The NlpC/P60 domain-containing protein from Flavobacteriales poses a mixed chemical problem. Its site combines helices bearing tyrosine and methionine, which offer nonpolar surface interrupted by hydroxyl groups, with a lysine-rich strand whose backbone is open to hydrogen bonding. A binder has to cover the nonpolar parts without leaving buried polar groups unpaired.

Target sequence: MISITSCGVFKKSKKISSRDGVVYYAKTYLGTPYVFGGNTKAGIDCSGLIHNAYRMQGYRVPRTVDELRKKGKRISVDRAKKGDIIFFRTSKKRKLTHAGIVVENKNGIPEFIHASTSKGVIISSIGNSYWERTYAQSRRFIKKNK

Starting minibinder, 73 residues: QSLEEIIKELLKIALKEYKKTPEINGKYFVDLEFELKGEKRYAFFIFEDSSNYITAEVKVDNLIIEFELPKKQ

Every structure and every effect on binding here is computed rather than measured. Each candidate is built from the reference, the best design so far, and compared with it.

## Candidate 1: Asp61Thr, Ile65Ala, Glu68Asp

With Asp61Thr, Ile65Ala and Glu68Asp in place, the binder is predicted to underperform the reference by a wide margin. In the starting binder, loop residue Asp61 hydrogen-bonds through its backbone to target Gln57, while Ile65 and Glu68, on the fourth strand, only graze the target. The variant cannot be placed reliably, so the loss cannot be traced to a particular edit. None is kept.

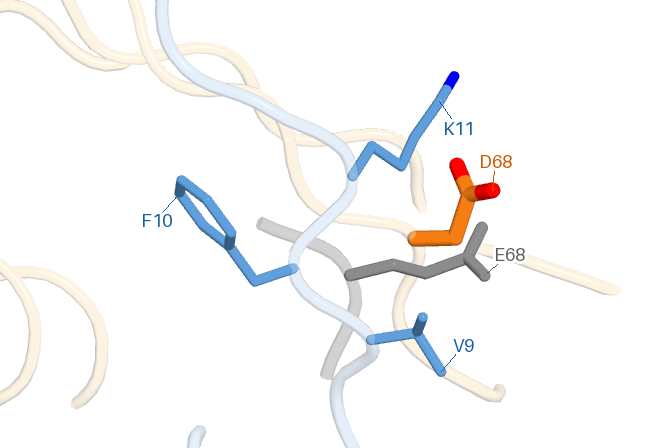
Glu68Asp beside target Val9, Phe10 and Lys11, with the old side chain gray, the new one orange and target residues blue. Each close-up shows one of several predicted models, with close polar atoms joined by dashes; a bond that most other predictions lack is treated as absent in the text.

## Candidate 2: Glu57Gln

With Glu57Gln, predicted binding is essentially unaffected. The binder's Glu57, on the third strand, hydrogen-bonds to target Tyr24 and rests against it. Glutamine loses the packing but keeps the bond, which suggests that the tyrosine accepts a neutral partner as readily as a charged one. Glutamate stays.

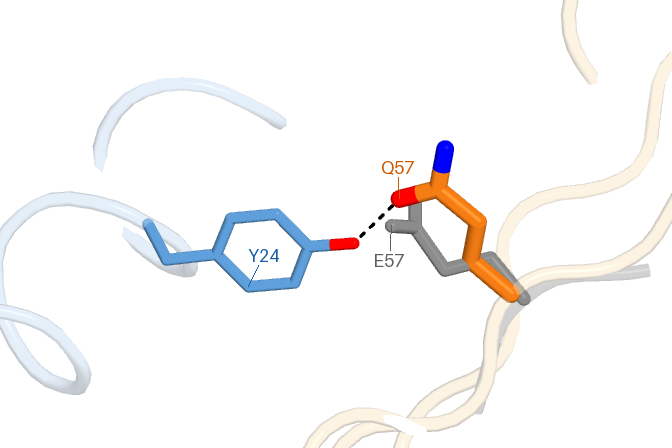
Glu57Gln next to target Tyr24.

## Candidate 3: Asp61Gly, Glu68Arg

Predicted binding strength for the Asp61Gly and Glu68Arg variant is far lower than for the reference. No dependable complex emerges. Glycine may loosen the loop that reaches target Gln57, and arginine brings positive charge toward a lysine-rich stretch of the target. Either could contribute, and both edits are dropped.

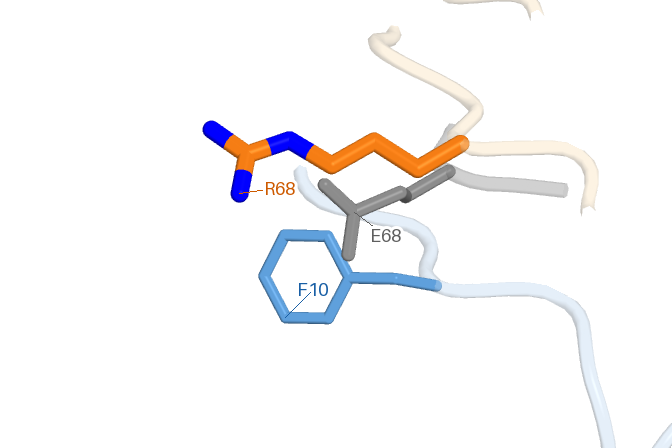
Glu68Arg near target Phe10.

## Candidate 4: Asp61Glu, Asn62Gln, Leu63Val

With Asp61Glu, Asn62Gln and Leu63Val in place, computed binding falls steeply. The binder's Asn62 pairs its backbone with target Ile16, makes a further bond to that residue's backbone and hydrogen-bonds to target Ser18. Binder Leu63 makes little contact. A longer glutamine might upset this closely spaced network, but the variant's placement is too uncertain to tell. The reference is unchanged.

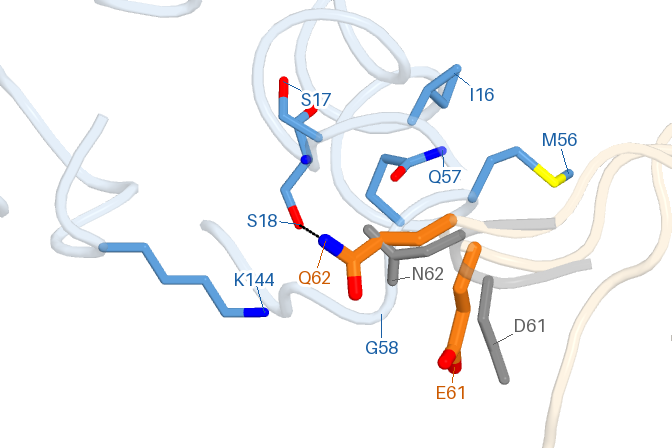
Asn62Gln and Asp61Glu with target Ile16, Ser18 and Gln57.

## Candidate 5: Glu4His, Pro70Gly

Carrying Glu4His and Pro70Gly, the binder is expected to underperform the reference. Position 4 lies in its first helix and position 70 in its fourth strand, and neither has a persistent target contact before or after. Binder Phe44 even gains contact with target Met56, so the contacts do not explain the decline. Both edits are discarded.

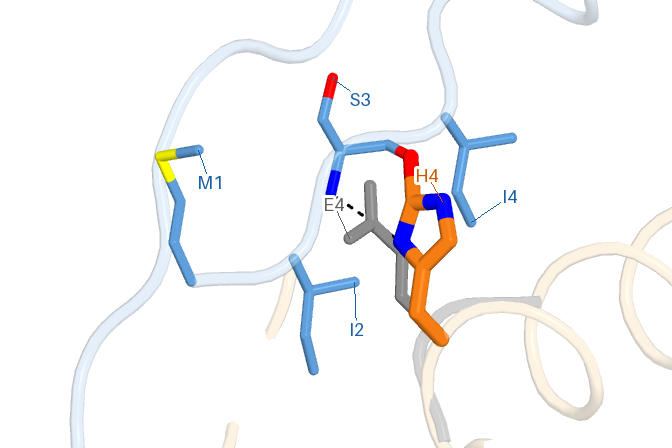
Glu4His with target residues Met1 through Ile4.

## Candidate 6: Ile24Glu, Asp31Glu, Tyr42Phe

Under Ile24Glu, Asp31Glu and Tyr42Phe, modelled binding suffers badly. In the reference, loop residue Ile24 leans on target Lys41. Binder Asp31, on the first strand, hydrogen-bonds to target Tyr25 and joins binder Tyr42, on the second, against target Met56. The edits put a charge in place of a nonpolar contact, lengthen an acid and remove a hydroxyl. With no trustworthy complex, their effects cannot be separated here, and the set is rejected.

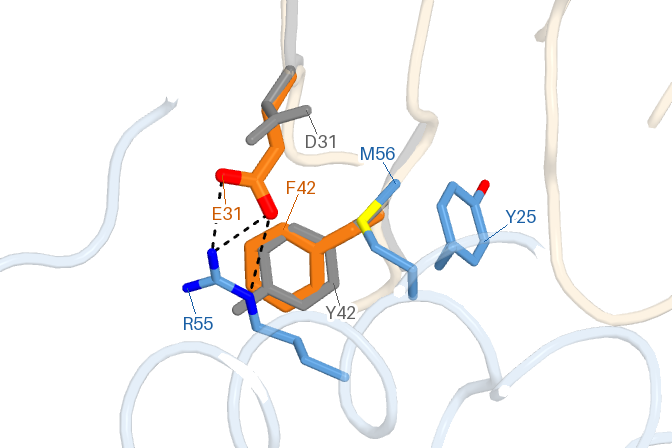
Asp31Glu and Tyr42Phe beside target Tyr25, Arg55 and Met56.

## Candidate 7: Ile46Gly

Computed binding strength for the Ile46Gly variant is far below that of the reference. The binder's Ile46, on the second strand, sits against target Tyr24, and without it the binder finds no well-defined position. Glycine removes the side chain covering the ring and is also a poor strand former, so both packing and sheet stability may suffer. Isoleucine stays.

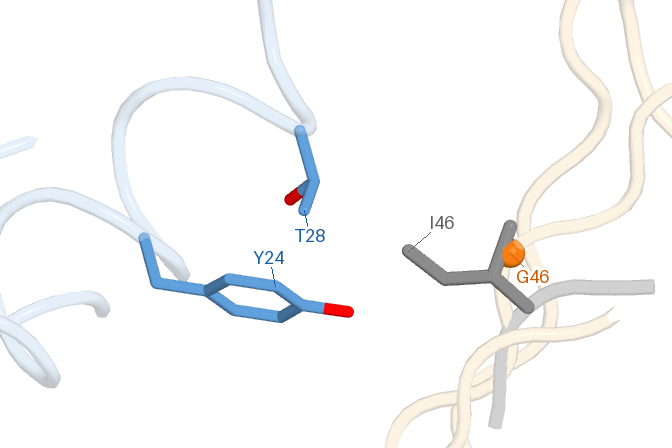
Ile46Gly with target Tyr24 and Thr28.

## Candidate 8: Asp31Glu

With Asp31Glu alone in place, predicted binding rises. Glutamate keeps the hydrogen bond to target Tyr25 and the contact with target Met56, and now also lies against that tyrosine. Nearby, binder Phe44 reaches the methionine too. The extra methylene probably adds packing while the carboxylate keeps its partner.

This candidate becomes the reference. The same edit appeared in candidate 6, whose loss therefore points to its other edits or to the combination.

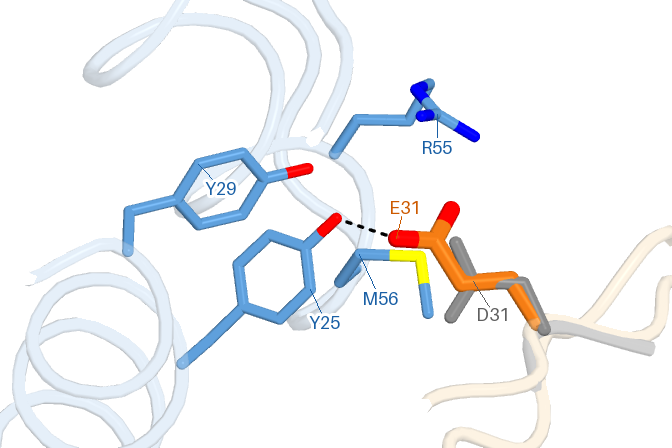
Asp31Glu among target Tyr25, Tyr29, Arg55 and Met56.

## Candidate 9: Glu68Tyr

With Glu68Tyr in place, the binder is predicted to fall far short of the reference. In the updated reference, Glu68 pairs its backbone with target Val9 and lies alongside target Lys11. The variant has no reliable placement. An acid plausibly suits the neighboring lysine, whereas a bulky ring may disturb the strand pairing. Glutamate is retained.

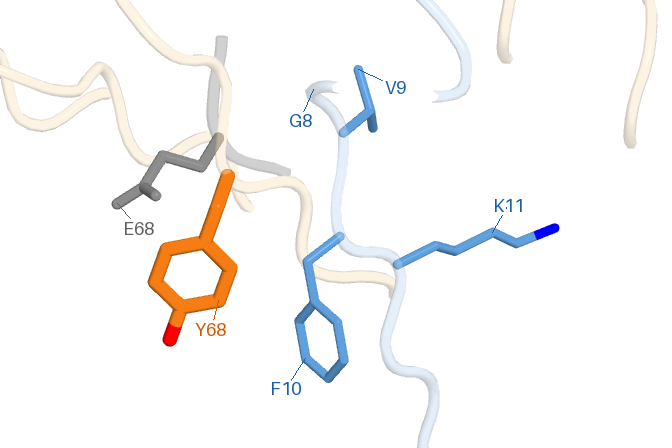
Glu68Tyr alongside target Gly8 through Lys11.

## Candidate 10: Lys8Tyr, Glu66Lys

With Lys8Tyr and Glu66Lys, predicted binding suffers. The new tyrosine, on the binder's first helix, packs against target Ile4, which lysine only brushed. Binder position 66 keeps its backbone bond to target Lys12 but loses its packing there and its backbone bond to target Lys11. Binder Glu68 also loses its pairing with target Val9. A less complete strand pairing may outweigh the new contacts, though neither edit is tested alone. Neither is kept.

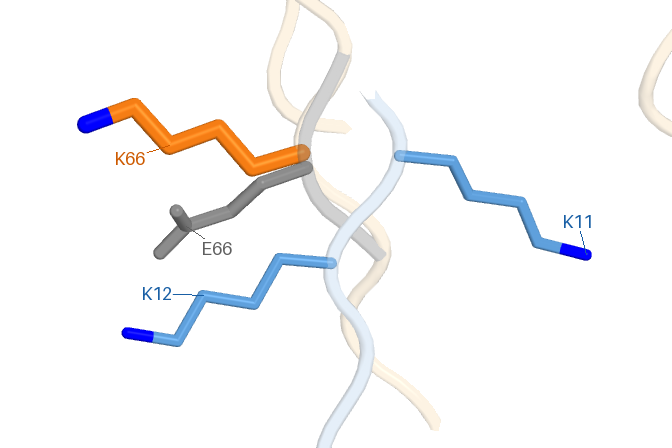
Glu66Lys beside target Lys11 and Lys12.

## Candidate 11: Lys8Phe, Leu11Ile

Modelled binding strength for the Lys8Phe and Leu11Ile variant is much lower than for the reference. Both positions are on the binder's first helix, where Leu11 rests on target Ile4 and Lys8 scarcely reaches it. Beta-branched isoleucine fits helices less well than leucine and might shift their packing, but there is no credible complex to confirm this. Both edits are dropped.

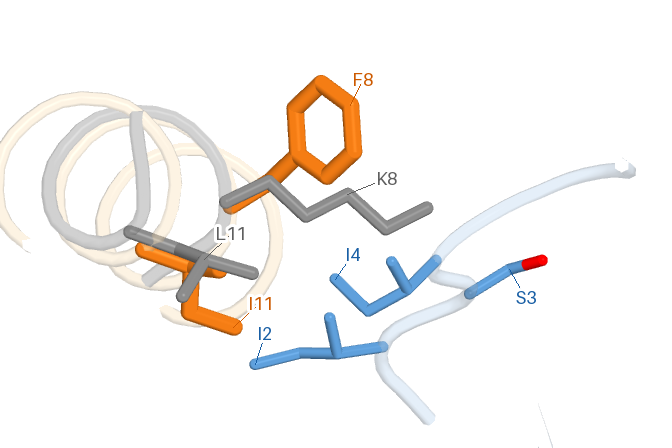
Lys8Phe and Leu11Ile near target Ile2, Ser3 and Ile4.

## Candidate 12: Lys8Arg, Phe44Met, Glu68Asp

With Lys8Arg, Phe44Met and Glu68Asp in place, expected binding falls. On the binder's second strand, Phe44 spans target Tyr24, Tyr25, Thr28 and Met56, while methionine reaches only target Tyr25 and Met56. Binder Glu31 also loses its hydrogen bond and packing with target Tyr25.

The binder's Arg8 makes no lasting contact, and its Asp68 keeps glutamate's contacts and adds a salt bridge to target Lys11. Disruption around the target's tyrosines is thus a plausible cause. The reference stands.

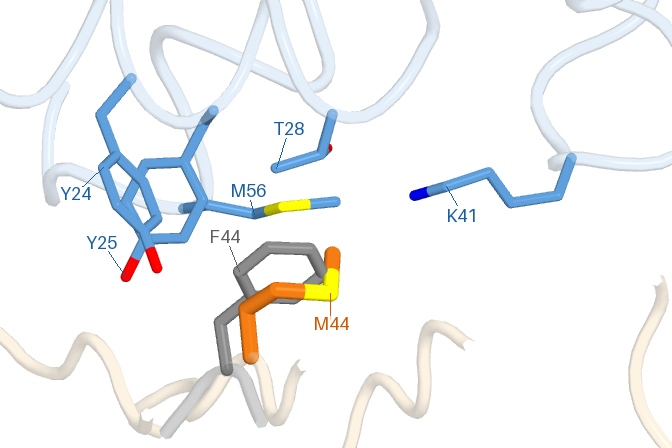
Phe44Met amid target Tyr24, Tyr25, Thr28 and Met56.

## Candidate 13: Lys59Leu, Phe67Tyr

With Lys59Leu and Phe67Tyr in place, the binder is predicted to outbind the reference. On its third strand, Lys59 touches target Ile16 and Tyr24 and hydrogen-bonds to target Gln57 and the backbone of target Met56. Leucine gives up those bonds and nestles among target Tyr24, Tyr25 and Met56, a patch that plausibly prefers a nonpolar partner.

On the fourth strand, binder Tyr67 packs against target Val9 and Lys11, which phenylalanine only skimmed. Either edit may account for the gain, and both enter the reference.

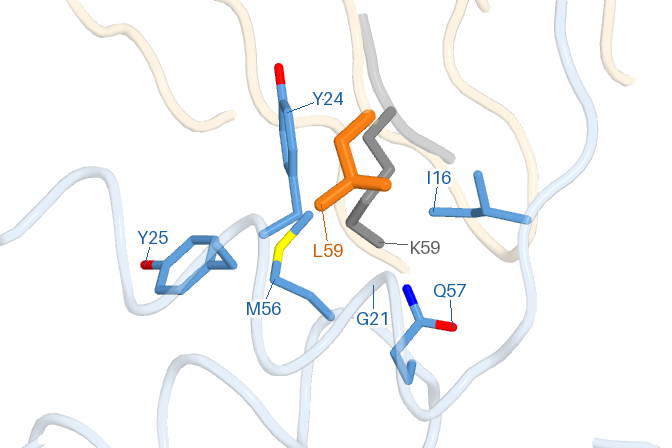
Lys59Leu with target Ile16, Tyr24, Tyr25, Met56 and Gln57.

## Candidate 14: Ile46Glu, Leu63Pro

Under Ile46Glu and Leu63Pro, computed binding suffers severely. In the reference, Ile46 covers target Tyr24 and Leu63 contacts target Lys15. The variant settles into no convincing arrangement. Glutamate puts charge at a nonpolar contact, and proline removes a backbone hydrogen-bond donor and may bend the fourth strand. Either could be costly, and neither is carried forward.

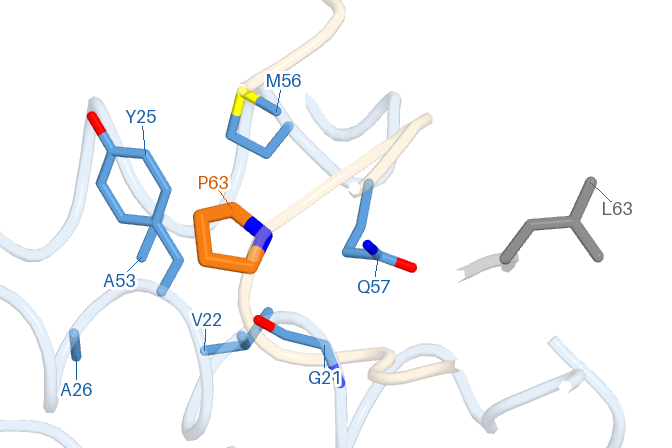
Leu63Pro, with the variant laid onto the earlier design's pose, shown with target Gly21, Tyr25, Met56 and Gln57.

## Candidate 15: Asp61Arg, Ile64Leu

Predicted binding strength for the Asp61Arg and Ile64Leu variant is higher than for the reference. Arginine preserves the loop's backbone bond to target Gln57 and adds packing against it, as a long side chain can. On the fourth strand, binder Leu64 keeps the backbone pairing with target Lys14 and the contact with target Tyr24, while trading packing on target Ile16 for target Lys14.

The new packing may explain the gain, and both edits join the reference. Binder position 61 evidently does not require aspartate, despite the earlier losses involving it.

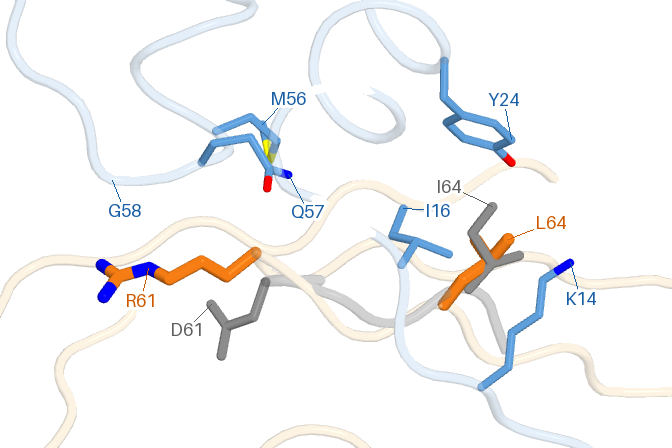
Ile64Leu and Asp61Arg with target Lys14, Ile16, Tyr24 and Gln57.

## Candidate 16: Phe29Tyr, Tyr42Ser

With Phe29Tyr and Tyr42Ser in place, modelled binding falls. Binder position 29, on the first strand, contacts target Thr28 and Lys41 with either ring. At binder position 42, serine still touches target Met56 but replaces packing on target Arg55 with a hydrogen bond. Binder Asn62 also loses its bonds to target Ser18 and Gln57. The smaller side chain may leave too much surface uncovered, although its effect is not isolated. Both edits are set aside.

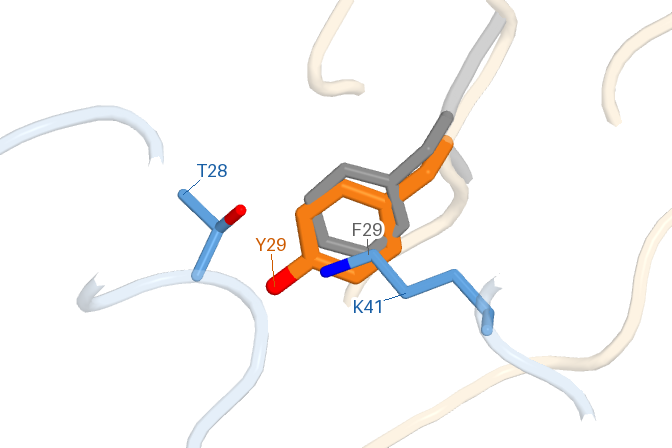
Phe29Tyr beside target Thr28 and Lys41.

## Candidate 17: Thr21Val, Ile24Phe, Phe44Leu

Carrying Thr21Val, Ile24Phe and Phe44Leu, the binder is expected to outbind the reference. Where its Ile24 met only target Lys41, phenylalanine also reaches target Tyr29 and Thr32, and binder Asn25 gains a hydrogen bond to the backbone of target Leu30. Binder position 21, also in a loop, has no stable contact either way.

Binder Leu44 keeps target Tyr25 but gives up target Thr28 and Met56. The broader loop contact looks the likeliest source of the gain, though the edits are only tested together. All three are adopted.

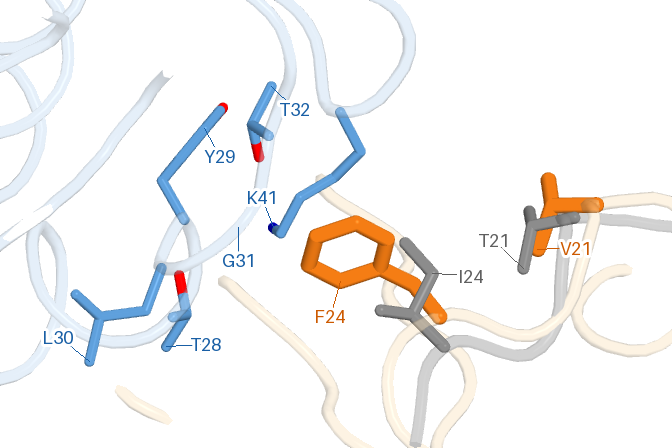
Ile24Phe and Thr21Val with target Tyr29, Leu30, Thr32 and Lys41.

## Candidate 18: Glu66Lys, Leu69Ile

With Glu66Lys and Leu69Ile, predicted binding is about unchanged. Binder position 66 keeps its backbone bond to target Lys12 despite the reversed charge. Further along the strand, binder Ile69 holds target Val9 but loses target Ile4, while binder Leu64 picks up target Ile16. This cautions against blaming candidate 10 on charge repulsion alone. Neither edit is adopted.

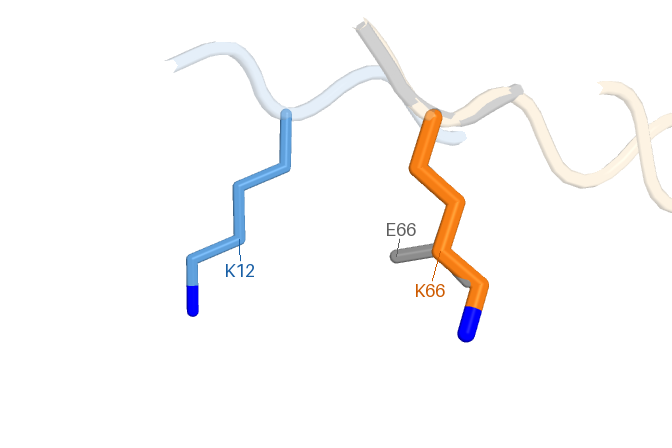
Glu66Lys next to target Lys12.

## The resulting design

Candidate 17 is the best overall and is predicted to bind far better than the start, with a confidently modelled interface. It carries Thr21Val, Ile24Phe, Asp31Glu, Phe44Leu, Lys59Leu, Asp61Arg, Ile64Leu and Phe67Tyr.

Final sequence: QSLEEIIKELLKIALKEYKKVPEFNGKYFVELEFELKGEKRYALFIFEDSSNYITAEVLVRNLLIEYELPKKQ

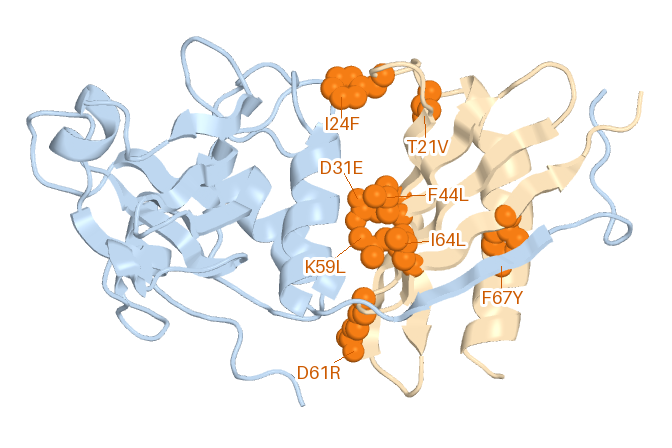
The whole final complex, with the target pale blue, the binder pale orange and side chains that differ from the start as orange spheres.

## What this target wants

The predictions favor a largely nonpolar sheet face over target Tyr24, Tyr25 and Met56, supplied by binder Tyr42, Leu44, Ile46 and Leu59. The target's tyrosines also take polar partners: glutamate or glutamine at binder position 57, and glutamate at 31, the only gain traced to a single edit. Beside this patch, aromatic rings at binder positions 24 and 29 cover target Thr28, Tyr29, Thr32 and Lys41.

They also favor an intact edge strand, with binder positions 64, 66 and 68 pairing their backbones with target Lys14, Lys12 and Phe10. Leucine at 64, tyrosine at 67 and an acid at 68 suit this strand, while 66 can carry either charge in some combinations. The preceding binder loop does well with Arg61 against target Gln57 and Asn62 bonded to target Ile16 and Ser18.

The clearest things to avoid in the binder are glycine at 46 and tyrosine at 68, each of which alone sharply lowers predicted binding. Grouped edits argue more tentatively against acids at 24 and 46, serine at 42, proline at 63, and changes to Lys8, Leu11 or Asn62.